# Substitutions in a nanobody against a major tropism determinant domain protein

The target is a bacterial protein containing a major tropism determinant N-terminal domain, and the sequence here may cover only one domain. Its site consists of several strands and adjoining loops rich in threonine and glycine.

Target sequence: MSEIKIRRRSRDLPITLSTATASATTIRMEDFAGGVVELGTMSTNATSLQMWGASTDTGPYRRVYKTDGSVADITLAPSTTDGRIYALPDEVFALQFLRVVSATTNSTGTVGIVTLKS

Starting nanobody (VHH, 125 residues): QVQLVESGGGSVQAGGSLRLSCAASGTLRGILQYGWFRQAPGKEREGVAALNFVDGRTYYADSVKGRFTVSLDNAKNTVYLQMNSLKPEDTALYYCAAIQRLRSPETGSRLQYYWGQGTQVTVSA

All structures and binding effects below are model predictions, not experimental findings. Numbering is sequential along each chain and follows no antibody scheme. Each variant was made from, and compared with, the best design so far.

## CDR3 and CDR2 along the strands

R103N replaced a CDR3 arginine that only grazed the target's Asp12. With it in place, predicted engagement was about the same, and the starting design stayed. Asn103 made no lasting contact, which suggests the arginine's charge had contributed little.

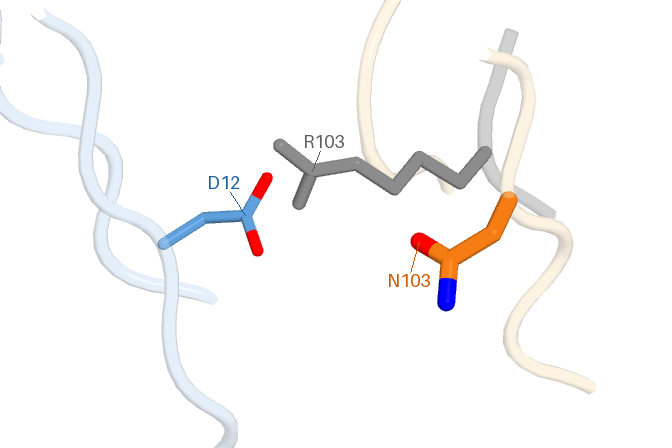
R103N near the target's Asp12, with the old side chain gray, the new one orange and target residues blue, as in all close-ups. Throughout, dashed lines are the polar contacts of just the one model drawn; some don't hold up in repeat predictions, and the text doesn't count them.

V54I/R101Y changed CDR2's Val54, which rested on the target's Pro14 and Ile15, and CDR3's Arg101, which salt-bridged to Asp12, hydrogen-bonded to its backbone and lay against Ile113. The computed outcome was essentially no change, and neither substitution was kept. Ile54 and the binder's Leu32 both reached the target's Val111, while Tyr101 gave up Asp12 and sat on Pro14 and Ile113. Extra nonpolar contact may have offset the lost salt bridge.

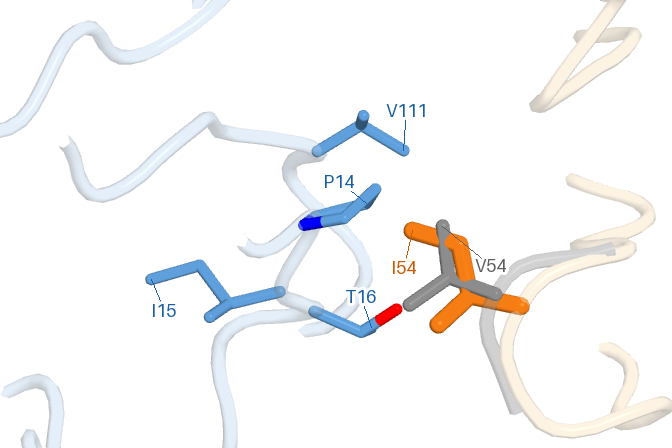
V54I with the target's Pro14, Ile15, Thr16 and Val111.

I99E put an acid in place of a CDR3 isoleucine that leaned on the target's Val111. This made for a better predicted binder and was carried forward. Glu99 only brushed the target's Gly40, Thr41 and Val111, so its contacts did not explain the gain, though a polar group may suit the edge of that loop.

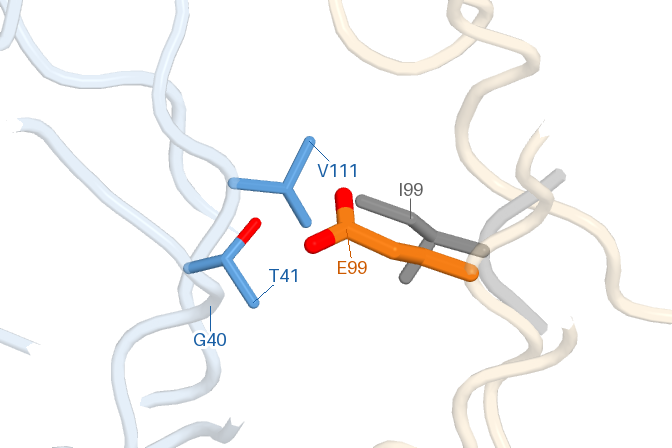
I99E with the target's Gly40, Thr41 and Val111.

Y59Q/P105Q removed a CDR2 tyrosine lying across the target's Thr16, Thr108 and Gly109, along with a CDR3 proline that had no stable contact. Predicted affinity fell far below that of the best design so far, the I99E variant. The complex could not be modelled reliably. Losing the ring's broad surface could be responsible, but so could freeing a loop that proline had stiffened.

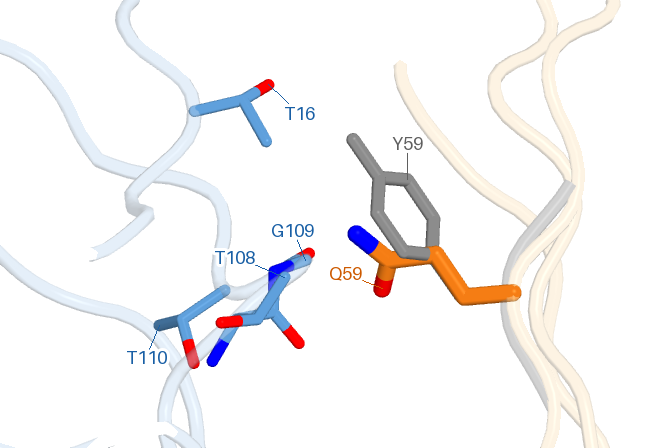
Y59Q with the variant laid onto the earlier design's pose, showing the target's Thr16, Thr108, Gly109 and Thr110.

R101K shortened the binder's basic side chain that paired with the target's Asp12 and lay on Ile113. The variant was predicted to be a weaker binder and was dropped. Lys101 kept both interactions, and the binder even added Glu44 against the target's Thr80 and a salt bridge from Arg110 to Glu38. The contacts gave no reason for the loss, although arginine's flat guanidinium group may fit here better than an amine.

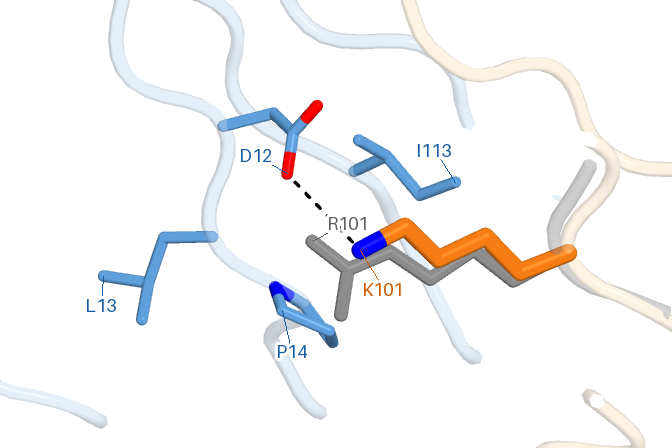
R101K with the target's Asp12, Leu13, Pro14 and Ile113.

## The tyrosines facing the target's loops

Y59K/Y113F altered the binder's Tyr59, on the target's Thr16, Thr108 and Gly109, and its Tyr113, which hydrogen-bonded to the Leu39 backbone and rested on Gly40 and Gly83. With both in place, modelled engagement was far worse, and the pair was discarded. Lys59 scarcely reached Thr108, while Phe113 lay on Gly40, Thr41 and Gly83 without the hydrogen bond. A second large drop involving Tyr59 suggested that its ring mattered, although neither variant isolated it.

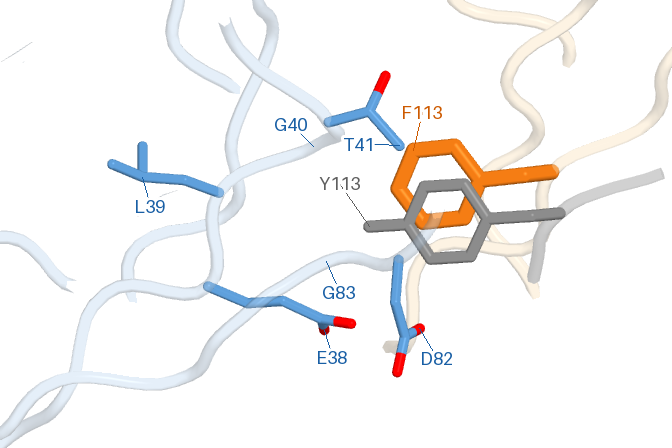
Y113F with the target's Glu38, Leu39, Gly40, Thr41 and Gly83.

## CDR3 around the target's Asp12 and Glu38

S109R enlarged a binder serine that hydrogen-bonded to the target's Asp12 through both backbone and side chain and touched Ile113. The predicted outcome was a loss, so serine stayed. Arg109 gave up those contacts and merely skimmed Glu38. Despite its complementary charge, it was probably too long to sit where the small hydroxyl had.

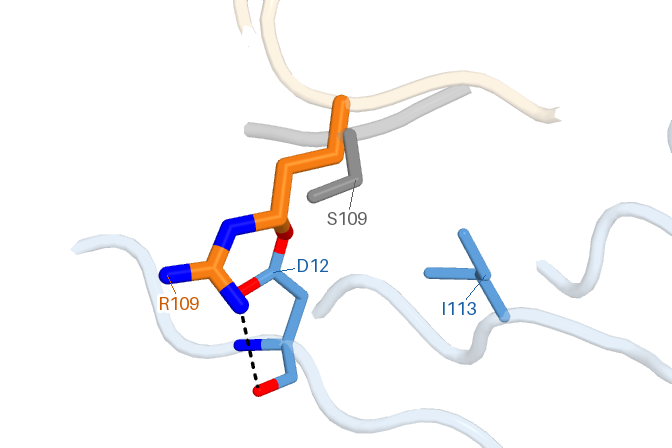
S109R with the target's Asp12 and Ile113.

R101Y, now alone and on the I99E background, again replaced the binder arginine contacting the target's Asp12 and Ile113. It made for a worse binder in the model and was not kept. Tyr101 hydrogen-bonded to Asp12 and lay against it and Ile113, but the salt bridge was gone and the binder's Ser109 left Ile113. Ile54 may have compensated in the earlier pair, though the backgrounds also differed.

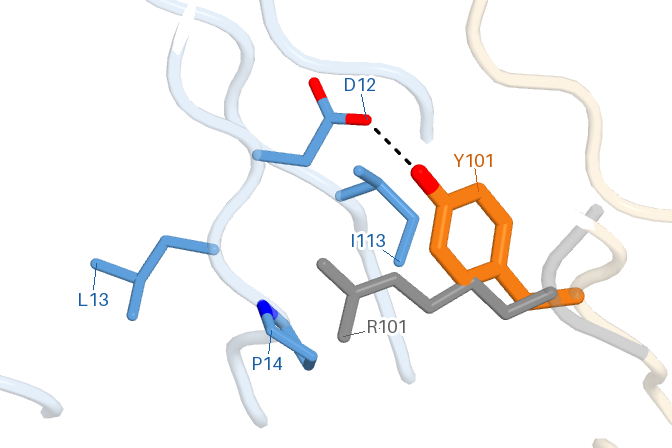
R101Y with the target's Asp12, Leu13, Pro14 and Ile113.

R103Y replaced the binder's Arg103, which by then had no persistent target contact. Predicted affinity diminished, and arginine remained. Tyr103 just grazed the target's Asp12, leaving the loss unexplained. Since asparagine had been tolerated earlier, the ring's bulk seems a likelier cause than the missing charge.

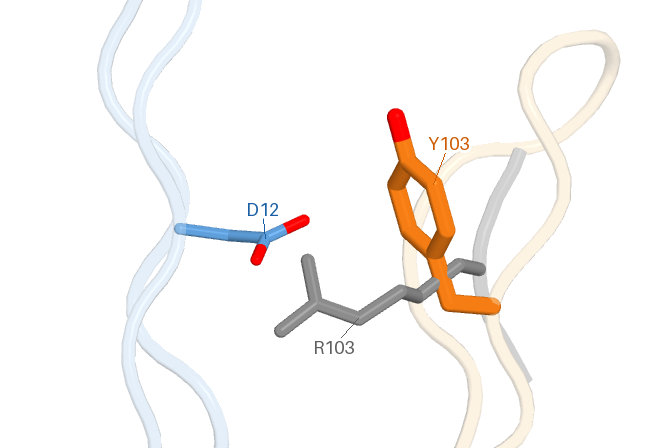
R103Y near the target's Asp12.

R110G stripped the side chain from a binder residue in light contact with the target's Glu38 and Ile113. This variant was expected to bind more weakly and was set aside. Gly110 stayed marginally in touch with both, and the binder's Arg103 gained a salt bridge to Asp12, but Ser109 lost Ile113. Glycine may have loosened the loop.

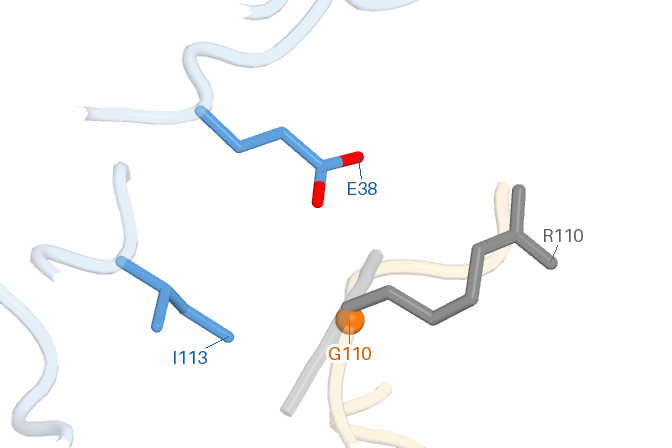
R110G with the target's Glu38 and Ile113.

G108R added a long side chain to a binder glycine that just reached the target's Asp12. With it in place, computed engagement was worse, so glycine was retained. Arg108 found no steady partner, and the binder's Leu111 lost its backbone hydrogen bond to the target's Glu38. The loop may need a backbone shape that glycine adopts most easily.

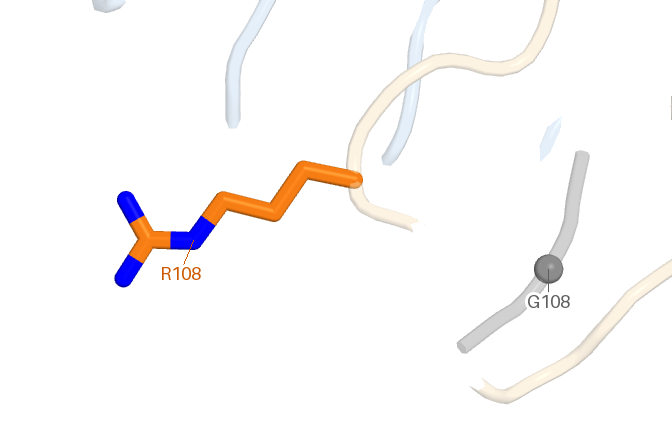
G108R with the old binder laid onto the new pose and no target residue close enough to draw.

T107S removed a methyl group from a binder threonine that brushed the target's Ser10 and Thr115. The predicted outcome was about the same, and the I99E variant remained the best design so far. Ser107 made no consistent contact, as might be expected of a peripheral position.

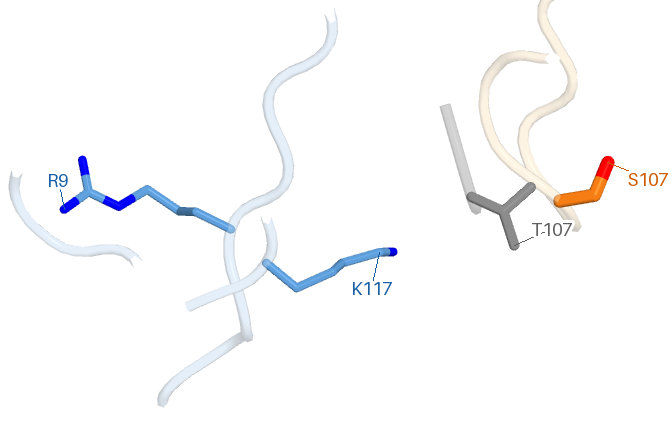
T107S with the target's Arg9 and Lys117.

## CDR2 at the target's Thr16

D55S replaced a binder aspartate that rested against the target's Thr16. It made for a far worse predicted binder and was rejected. No trustworthy pose emerged. One modest contact hardly accounts for so large a drop, so the carboxylate may also have helped shape the CDR2 turn.

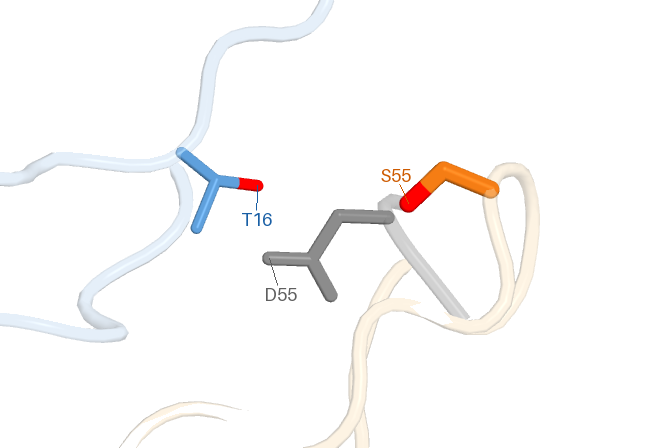
D55S with the target's Thr16.

## The loop around the target's Thr41 and the neighbouring strands

L102I/Y113T changed the binder's Leu102, which had no regular contact, and Tyr113, which bonded to the target's Leu39 backbone and covered Gly40 and Gly83. Predicted affinity improved, and both substitutions were carried forward.

Ile102 still made no steady contact, and Thr113 only grazed the target's Thr41. Elsewhere, the binder's Gln33 and Phe37 met the target's Met42, while its Glu44 lost a hydrogen bond to Thr44 and its Tyr59 left Thr16. Removing the ring may have let the target's loop settle differently, but Ile102 could also have contributed.

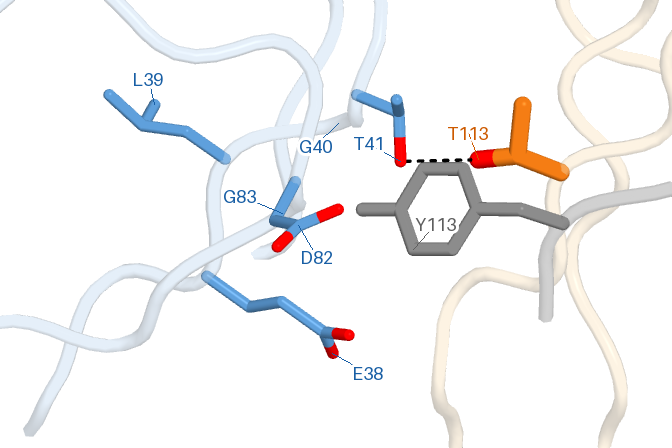
Y113T with the target's Glu38, Leu39, Gly40, Thr41 and Gly83.

Q33R lengthened a CDR1 glutamine that touched the target's Met42 and Val111 and hydrogen-bonded to the backbone of Thr108 and Gly109. The variant was a stronger binder by prediction and became the best design so far.

Arg33 hydrogen-bonded to the target's Thr41 side chain and the backbones of Thr41 and Thr108, while lying on Gly109 and Val111. Its reach and multiple donors probably let it bridge the two loops. The binder's Phe37 also shifted from Met42 to Thr41, its Arg45 backbone bonded to Thr80, and its Tyr59 reached the target's Ser107.

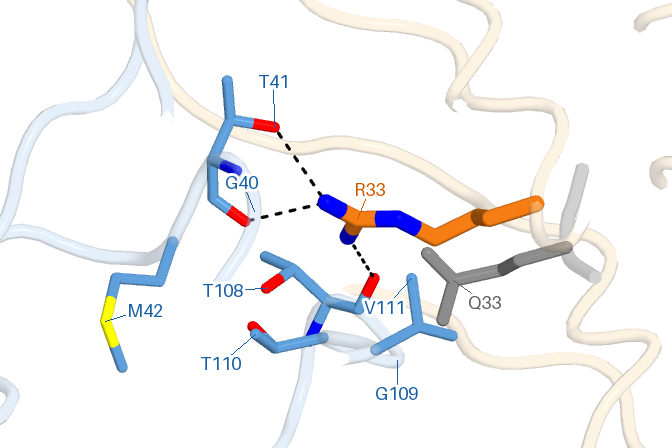
Q33R with the target's Thr41, Met42, Thr108, Gly109 and Val111.

L32F/L111K replaced the binder's Leu32, on the target's Pro14 and Val111, and its Leu111, which lay on Glu38 and Ile113 and made a backbone hydrogen bond to Glu38. With these in place, predicted engagement was far worse, and they were not kept. The pose became too uncertain to read contacts from. Phenylalanine may have crowded its patch, or lysine may have suited a partly nonpolar surface poorly, even beside a glutamate.

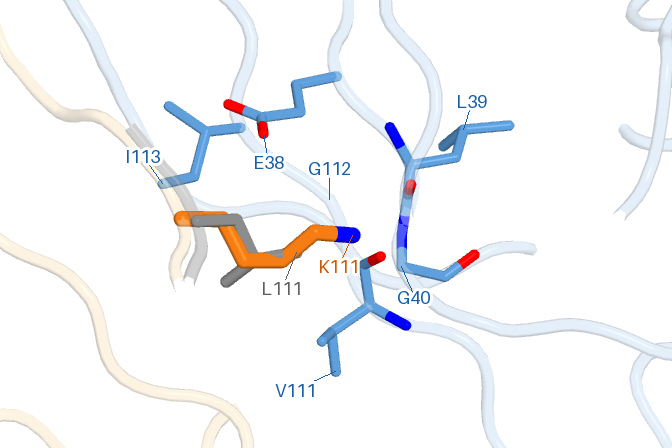
L111K with the variant laid onto the earlier design's pose, showing the target's Glu38, Val111, Gly112 and Ile113.

## The whole interface

The best design overall carried Q33R/I99E/L102I/Y113T. It was predicted to bind far better than the starting nanobody, with a confidently modelled interface.

Final sequence: QVQLVESGGGSVQAGGSLRLSCAASGTLRGILRYGWFRQAPGKEREGVAALNFVDGRTYYADSVKGRFTVSLDNAKNTVYLQMNSLKPEDTALYYCAAEQRIRSPETGSRLQTYWGQGTQVTVSA

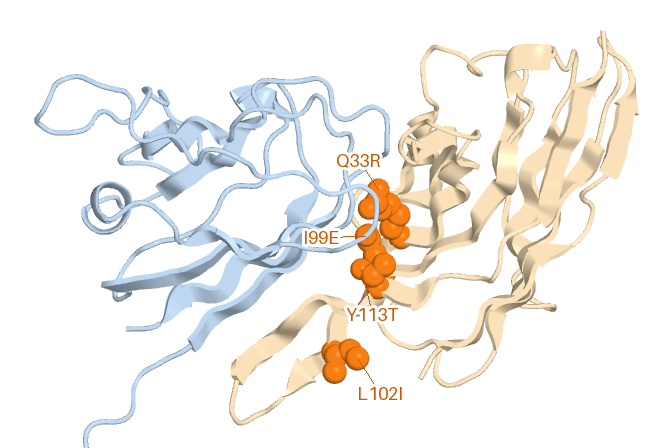
The final complex, with the target pale blue, the binder pale orange and side chains that differ from the start as orange spheres.

At the target's Thr41 and Thr108 loops, the predictions favored long polar side chains: Arg33 bridging them, and Glu99, which in the final model hydrogen-bonded to Thr41's side chain and backbone. The binder's framework extended this surface, with Phe37 on Thr41 and Arg45 and Trp115 at the Thr80–Thr81 loop. A small Thr113 was favored too, though tested only alongside Ile102.

At the target's Asp12, the predictions favored the binder's Arg101 for the salt bridge and a compact Ser109 for hydrogen bonding. The nonpolar strip of Pro14, Val111 and Ile113 was covered by the binder's aliphatic Leu32, Val54 and Leu111. In CDR2, Asn52 and Asp55 met the target's Thr16, and Tyr59 covered Ser107 through Gly109.

The predictions argued most strongly against serine at the binder's position 55 and against the paired changes that removed Tyr59 or both leucines. They also disfavored lysine or tyrosine alone at 101, tyrosine at 103, glycine at 110, and arginine at 108 or 109, where an acidic neighbour on the target was not enough to make a positive charge useful.